Tuning a minibinder against a MazG-like domain

The target is an NTP pyrophosphohydrolase MazG-like domain-containing protein, and the sequence used here may be just one domain of it.

Target sequence: MREQDRVADFFDEHDLEGEPAYQLLDLTSEVGELAKDAVESTDYGASGEVEVKSDEVGDVLFSLLAVANSLDLDASACLDEAIEKYESRIEATGTASSGE

The starting design is a 68-residue minibinder: DEFKKKADEVLKQWDDINDGKKKQVRKSDLSDEGKKERLAELDAERAALKAFIQVLIASHEAYEAARQ

A model of the two together, with the target as the first chain:
């Protein structure tokens, strides 16, 4: 089962509204929690490794899929578009780096 | 309302992150020019987030008005 459908089912089961602005605000907040952890784990006065909690990753994933649902977007198709964009950038850089 | 209260909390959350990044820049070994440039970038990021949140507030207000 697609993860995006699981989030949609959760909204339906709990009669939650999918207002795009609310979902975007929630996503912004959840990314903020990840960013806070990353800043705090490396702002310790010595270099450290970025630490990420699995439930916070889950919160970001849930919120992102909720945004996609609220806007009638297929998250897999959106990811495909992004990957094609990134591959184009890598090809340009790799071509320049190879020099021939 | 509850949306605006949450929006203010999200702005504060990110302001705290931005402030921490600025502190890291100030104590870095970048040149004075490099520090100015990096600090200006962080200010621009903060301004862009604030503008984004203001758009969300306006969108929510329109959504609420349509429901009433």
């Amino acid at each position: 089962m697609r993860e995006q459908d699981r989030v949609a089912d959760f909204f339906d089961e709990h009669d939650l509204e999918g207002e795009p602005a609310y979902q975007l605000l929630d996503l912004t907040s959840e990314v903020g929690e990840l960013a806070k952890d990353a800043v705090e784990s490396t702002d310790y006065g010595a270099s450290g490794e970025v630490e990420v909690k699995s439930d916070e990753v889950g919160d970001v994933l849930f919120s992102l899929l909720a945004v996609a649902n609220s806007l009638d977007l297929d998250a897999s198709a959106c990811l495909d578009e992004a990957i094609e964009k990134y591959e184009s950038r890598i090809e340009a850089t790799g071509t320049a780096s190879s020099g021939e | 309302d509850e949306f605006k209260k949450k929006a203010d909390e999200v702005l504060k959350q990110w302001d705290d992150i931005n402030d921490g990044k600025k502190k890291q820049v100030r104590k870095s070994d970048l040149s004075d020019e490099g520090k100015k440039e990096r600090l200006a970038e962080l200010d621009a990021e903060r301004a862009a987030l604030k503008a984004f949140i203001q758009v969300l507030i306006a969108s929510h207000e329109a959504y609420e008005a349509a429901r009433q």

The site is a helical stretch of the target running from A21 to T42, flanked by loop residues E17 and E19 at one end and D43 through A46 at the other. The binder's first helix lies along it, with F3, K6, A7, V10, Q13, W14 and I17 facing the target. Its second helix contributes L56, H60, Y63 and R67. All the structures here are computer models, and the outcomes are predictions drawn from them, not measurements. Every mutation is in the binder, and each variant builds on the best design so far.

1. Q13L with L56V seems to diminish predicted affinity. In the starting design, Q13 hydrogen-bonds to the target's S29 and E33, while L56 nestles against the target's A21, L24 and L25. Leucine cannot make those hydrogen bonds, and valine has a shorter reach into the greasy patch. The variant has no reliable docked model, so either change could be responsible.

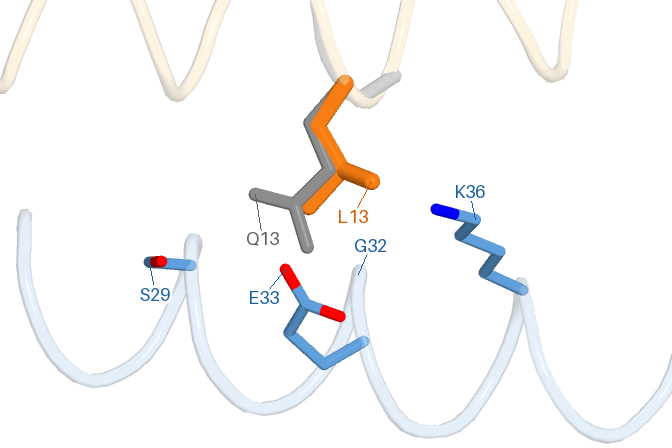
Q13L beside target residues S29, G32, E33 and K36, with the old side chain in gray, the new one in orange and the target's residues in blue. Here and below, any dashes link polar atoms that lie close in one sampled model; the text counts only contacts that most of the models share.

2. Carrying E2D, F52L and S59D, the modeled complex appears less stable than the best design so far. All three original residues only graze the target, and the new arrangement is too uncertain to read. S59 sits near the target's E19 and A21, so an aspartate there might be repelled by the glutamate, though that is only a guess.

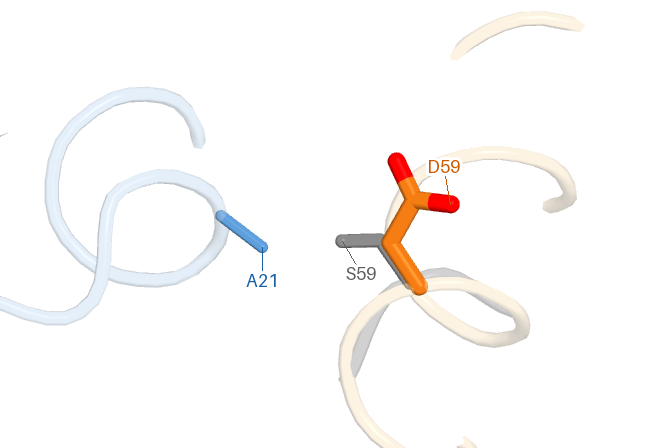
S59D next to the target's A21.

3. With Q13L, Q24M and E41Q, the predicted complex stays about as stable as before, and the starting design keeps its place. L13 trades hydrogen bonds for packing against the target's S29, G32, E33 and K36. The binder's Q24 only brushed the target's D43, whereas M24 rests on the target's Y44. Position 41 makes no lasting contact either way. Since Q13L is tolerated here, L56V becomes the likelier problem in variant 1.

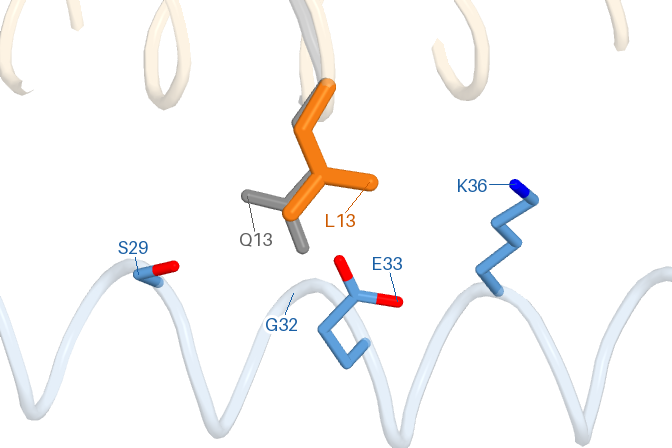
Q13L with target residues S29, G32, E33 and K36.

4. Once L56A and R67K are in the sequence, affinity is expected to be lower. Alanine removes most of the side chain that lay against the target's A21, L24 and L25. Lysine keeps the positive charge of R67 but may not reproduce its salt bridge to the target's E17. No dependable model emerges to separate the two effects.

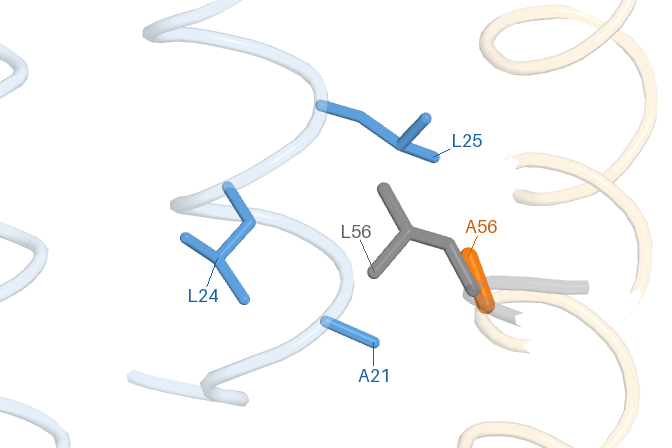
L56A facing target residues A21, L24 and L25.

5. L49M, I53V and L56S together seem to diminish predicted affinity sharply, and the binder's placement becomes unclear. L49 and I53 had only glancing contact with the target's T28 and L25, respectively. The more drastic change is at position 56, where a small polar serine is plausibly a poor partner for the target's nonpolar patch.

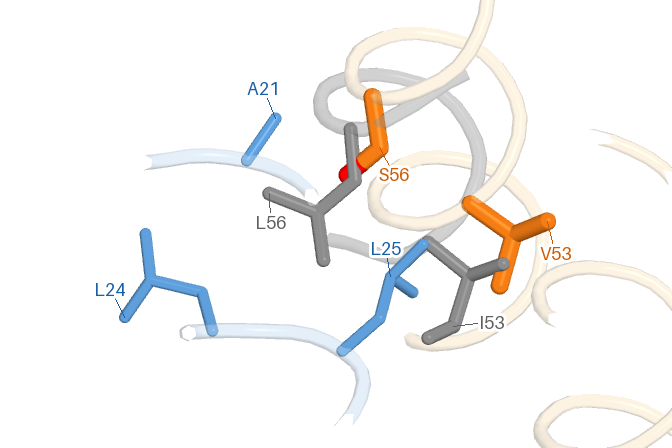
L56S and I53V near target residues A21, L24 and L25.

6. Carrying A7V and Q13L, the modeled complex appears about as stable as the best design so far, and neither mutation is kept. V7 leans on the target's L25 just as alanine did, and L13 packs as in variant 3. The binder's K6 shifts some packing from the target's D26 to Y22, and its E64 no longer sits close to the target's like-charged E19. None of this adds up to a clear gain.

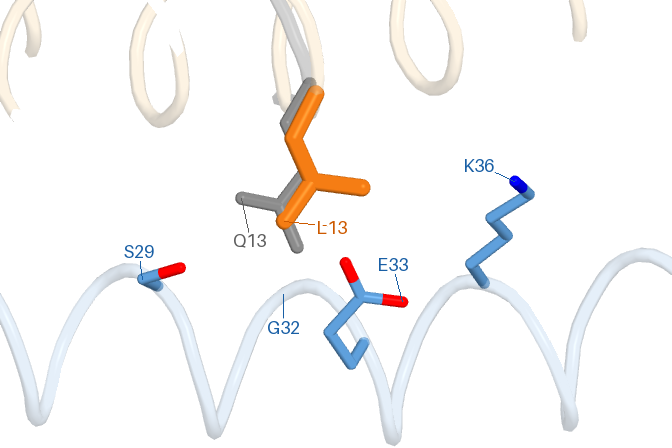
Q13L alongside the target's S29, G32, E33 and K36.

7. Owing to Q13M and L56F, the predicted complex weakens greatly, leaving no trustworthy model of the contacts. Methionine gives up the hydrogen bonds of Q13, but so did leucine without obvious harm. That points suspicion at F56, whose rigid ring may not fit against the target's A21, L24 and L25. Being hydrophobic may not be enough at this position.

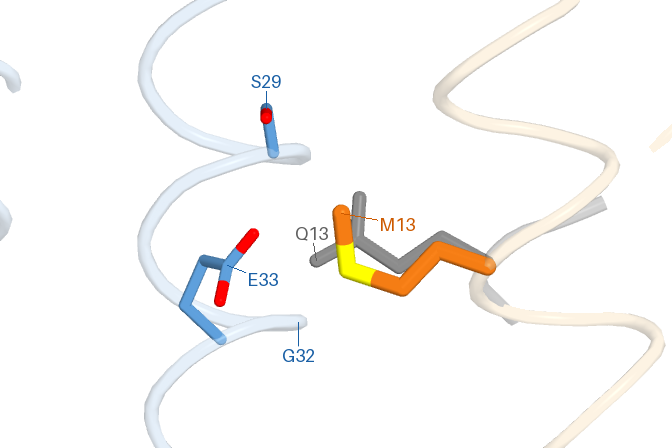
Q13M beside target residues S29, G32 and E33.

8. Once K6E and I17R are in the sequence, predicted affinity is lower. K6 formed a salt bridge with the target's D26, and glutamate turns that pair into like charges. I17 lay against the target's G32, A35 and K36, so arginine brings a positive charge toward a lysine. Either repulsion could explain the loss, but the model is too uncertain to confirm one.

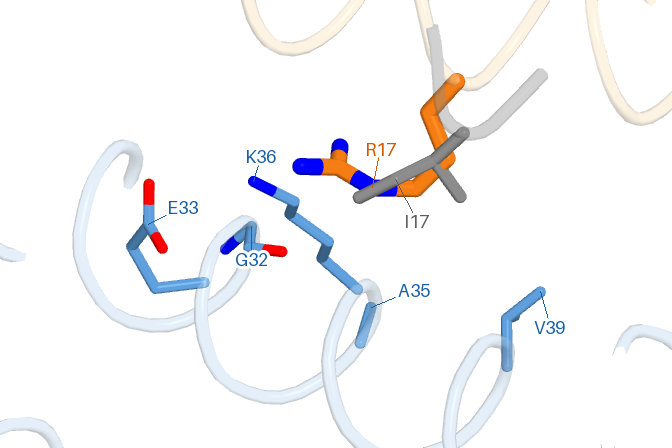
I17R near target residues G32, E33, A35, K36 and V39.

9. V10T, Q13L and Q24M seem to enhance predicted affinity, and all three are carried forward. T10 touches the same target residues as valine did: L25, T28 and S29. L13 packs against the target's G32, E33 and K36, and M24 again reaches the target's Y44. Variant 3 had those last two mutations without gaining, which hints at V10T, although it also carried E41Q. Threonine keeps valine's shape and adds a hydroxyl that may suit its polar neighbors, but the contacts alone do not explain the improvement.

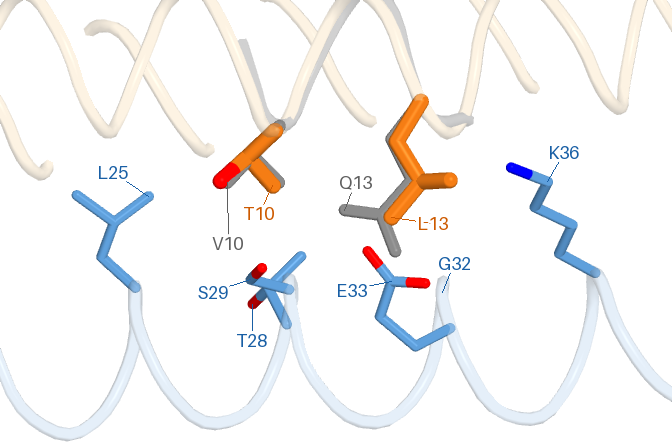
Q13L and V10T along target residues L25, T28, S29, G32, E33 and K36.

10. Carrying I17V and K27R, the modeled complex appears more stable, making this the best design so far. The smaller V17 retains contact with the target's A35 and K36. K27 had no persistent partner, but R27 hydrogen-bonds to the backbone of the target's D43 and Y44, a job suited to arginine's broad, donor-rich tip. Nearby, the binder's K23 settles onto the target's Y44, and M24 adds the target's V39 and G45. A firmer hold on this loop is the likely explanation, though the two mutations are not tested separately.

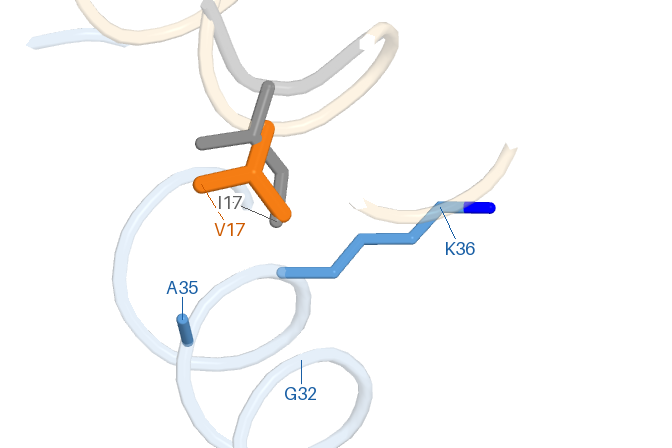
I17V against target residues G32, A35 and K36.

11. Owing to W14L and Y63S, the predicted complex weakens markedly. W14 covered the target's V31, G32 and A35 and hydrogen-bonded to the backbone of T28, while L14 hardly reaches T28 and G32. Glycine has no side chain, so it probably leaves a hollow that a broad ring fills well. S63 loses the tyrosine's hydrogen bond to the target's E17 and most of its packing, and the binder's H60 stops packing against the target's E19. Two separate parts of the interface loosen at once.

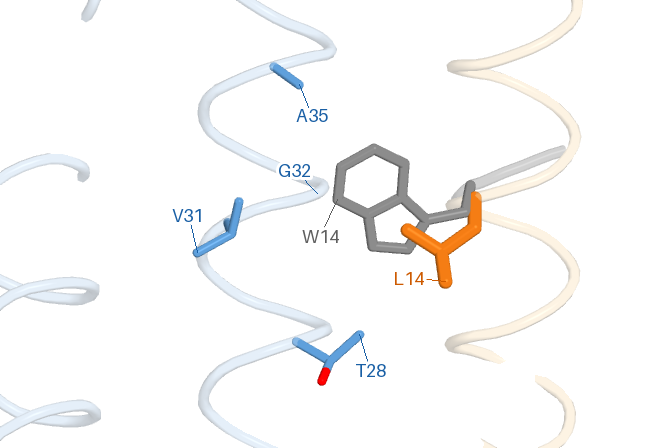
W14L over target residues T28, V31, G32 and A35.

12. Once F3W, I53V and H60Q are in the sequence, affinity is expected to be far lower, and no convincing docked arrangement remains. F3 fitted against the target's A21, Y22 and L25, where tryptophan may be too bulky. H60 both packed against and hydrogen-bonded to the target's E19, which glutamine may not match. I53V also appeared in variant 5, so despite its slight contact with the target's L25 it cannot be ruled out.

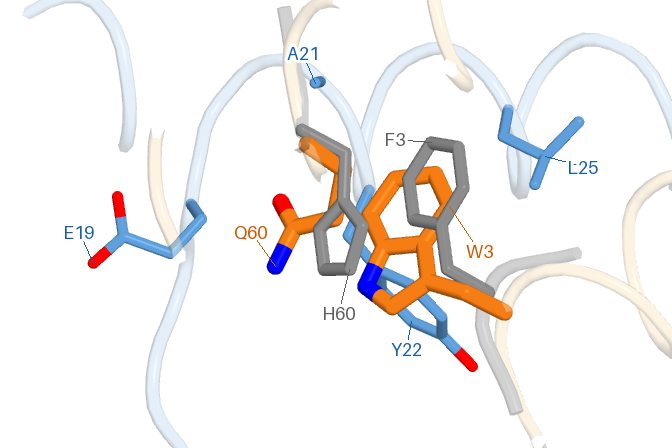
F3W and H60Q with target residues E19, A21, Y22 and L25.

13. A7L with V17E seems to diminish predicted affinity severely, again without a reliable model. A7 sits against the target's L25 and tolerated valine, but leucine may overcrowd it. Glutamate at position 17 could in principle pair with the target's K36, yet it also puts a charge against the nonpolar A35. Both variants with a charged residue here have lost ground, though each carried another mutation.

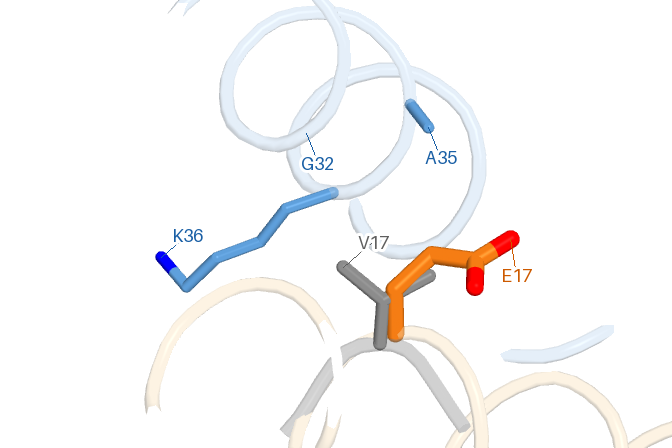
V17E near target residues G32, A35 and K36.

14. Carrying R27K and F52Q, the modeled complex appears less stable than the best design so far. Lysine only skims the target's D43 and Y44, losing arginine's backbone hydrogen bonds, and Q52 gives up a faint contact with the target's T28. New packing between the binder's D16 and the target's K36 does not compensate. This supports the idea that position 27 needs arginine's geometry as well as its charge, although F52Q may contribute.

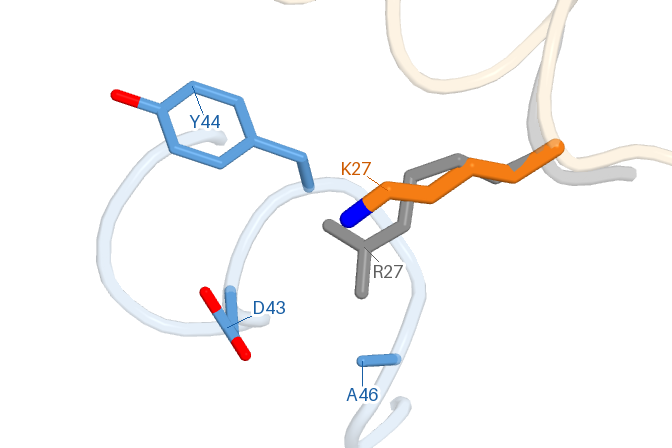
R27K beside target residues D43, Y44 and A46.

15. Owing to L13W and L56M, the predicted complex weakens substantially. W13 touches the target's S29, G32, E33 and K36, just as leucine now does, so its bulk brings no new partners. M56 keeps the target's A21 and L24 but loses L25. The binder's A7 also slips off the target's L25, and M24 off the target's V39. Gains elsewhere, including a hydrogen bond from T10 to the target's L25 backbone, do not offset what may be a poorer overall fit.

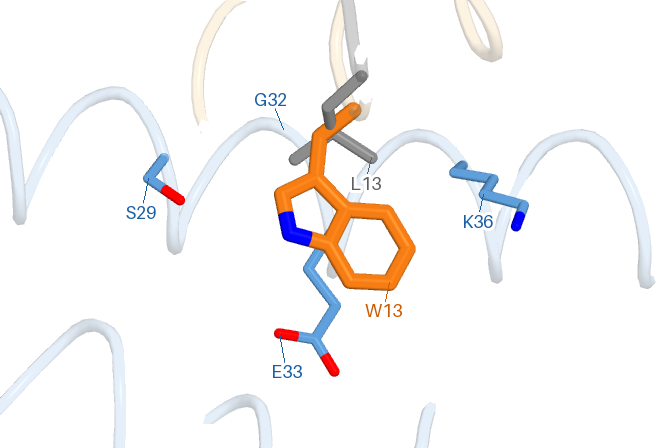
L13W against target residues S29, G32, E33 and K36.

16. Once K21L and K23I are in the sequence, predicted affinity is higher, and both are kept. The binder's K21 scarcely met the target's V39, but L21 packs against it. I23 takes over the lysine's contact with the target's Y44, and R27 now lies against that tyrosine too. Nonpolar side chains plausibly cover a valine and an aromatic ring better than flexible, charged lysines do.

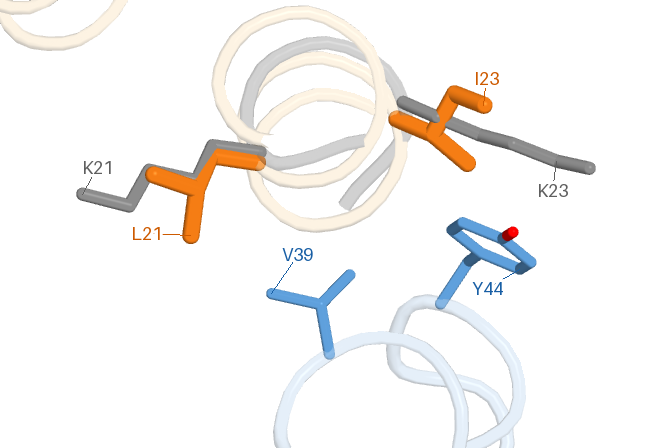
K23I and K21L with target residues V39 and Y44.

The best design overall is variant 16, which carries V10T, Q13L, I17V, K21L, K23I, Q24M and K27R. It is predicted to bind far better than the starting design, and its interface is modeled with confidence.

Final sequence: DEFKKKADETLKLWDDVNDGLKIMVRRSDLSDEGKKERLAELDAERAALKAFIQVLIASHEAYEAARQ

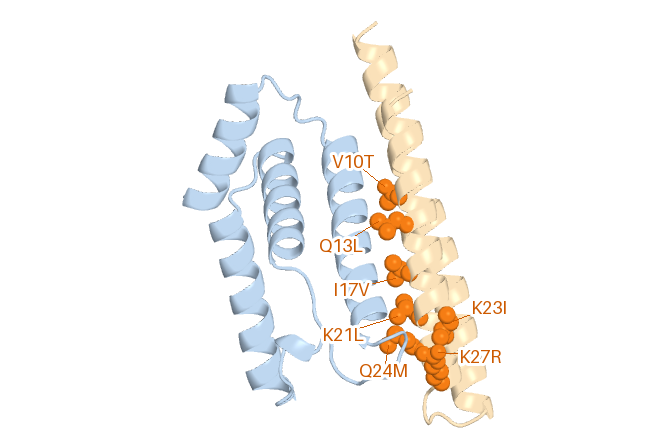
The whole final complex, with the target in pale blue, the binder in pale orange and the side chains that differ from the start as orange spheres.

The predictions favor a binder that covers the target's helix and holds the loops at both ends. Around the target's A21, Y22, L24 and L25, they favor F3, a small residue at position 7, and leucine at 56. Every variant replacing L56 fares worse, although none changes it alone. Along the middle of the helix, they favor threonine at 10, leucine at 13, the broad ring of W14 over the target's G32, and a compact nonpolar residue at 17.

At the loop near the target's V39 and Y44, the models prefer hydrophobic side chains at binder positions 21, 23 and 24, with R27 bonding to the backbone. On the acidic side of the site, they favor keeping K6 paired with the target's D26, H60 with E19, and Y63 and R67 with E17. The changes to avoid, judging from these combined mutations, are charges at position 17, acids facing the target's acids, smaller side chains at 14 and 63, and extra bulk at 3, 13 and 56.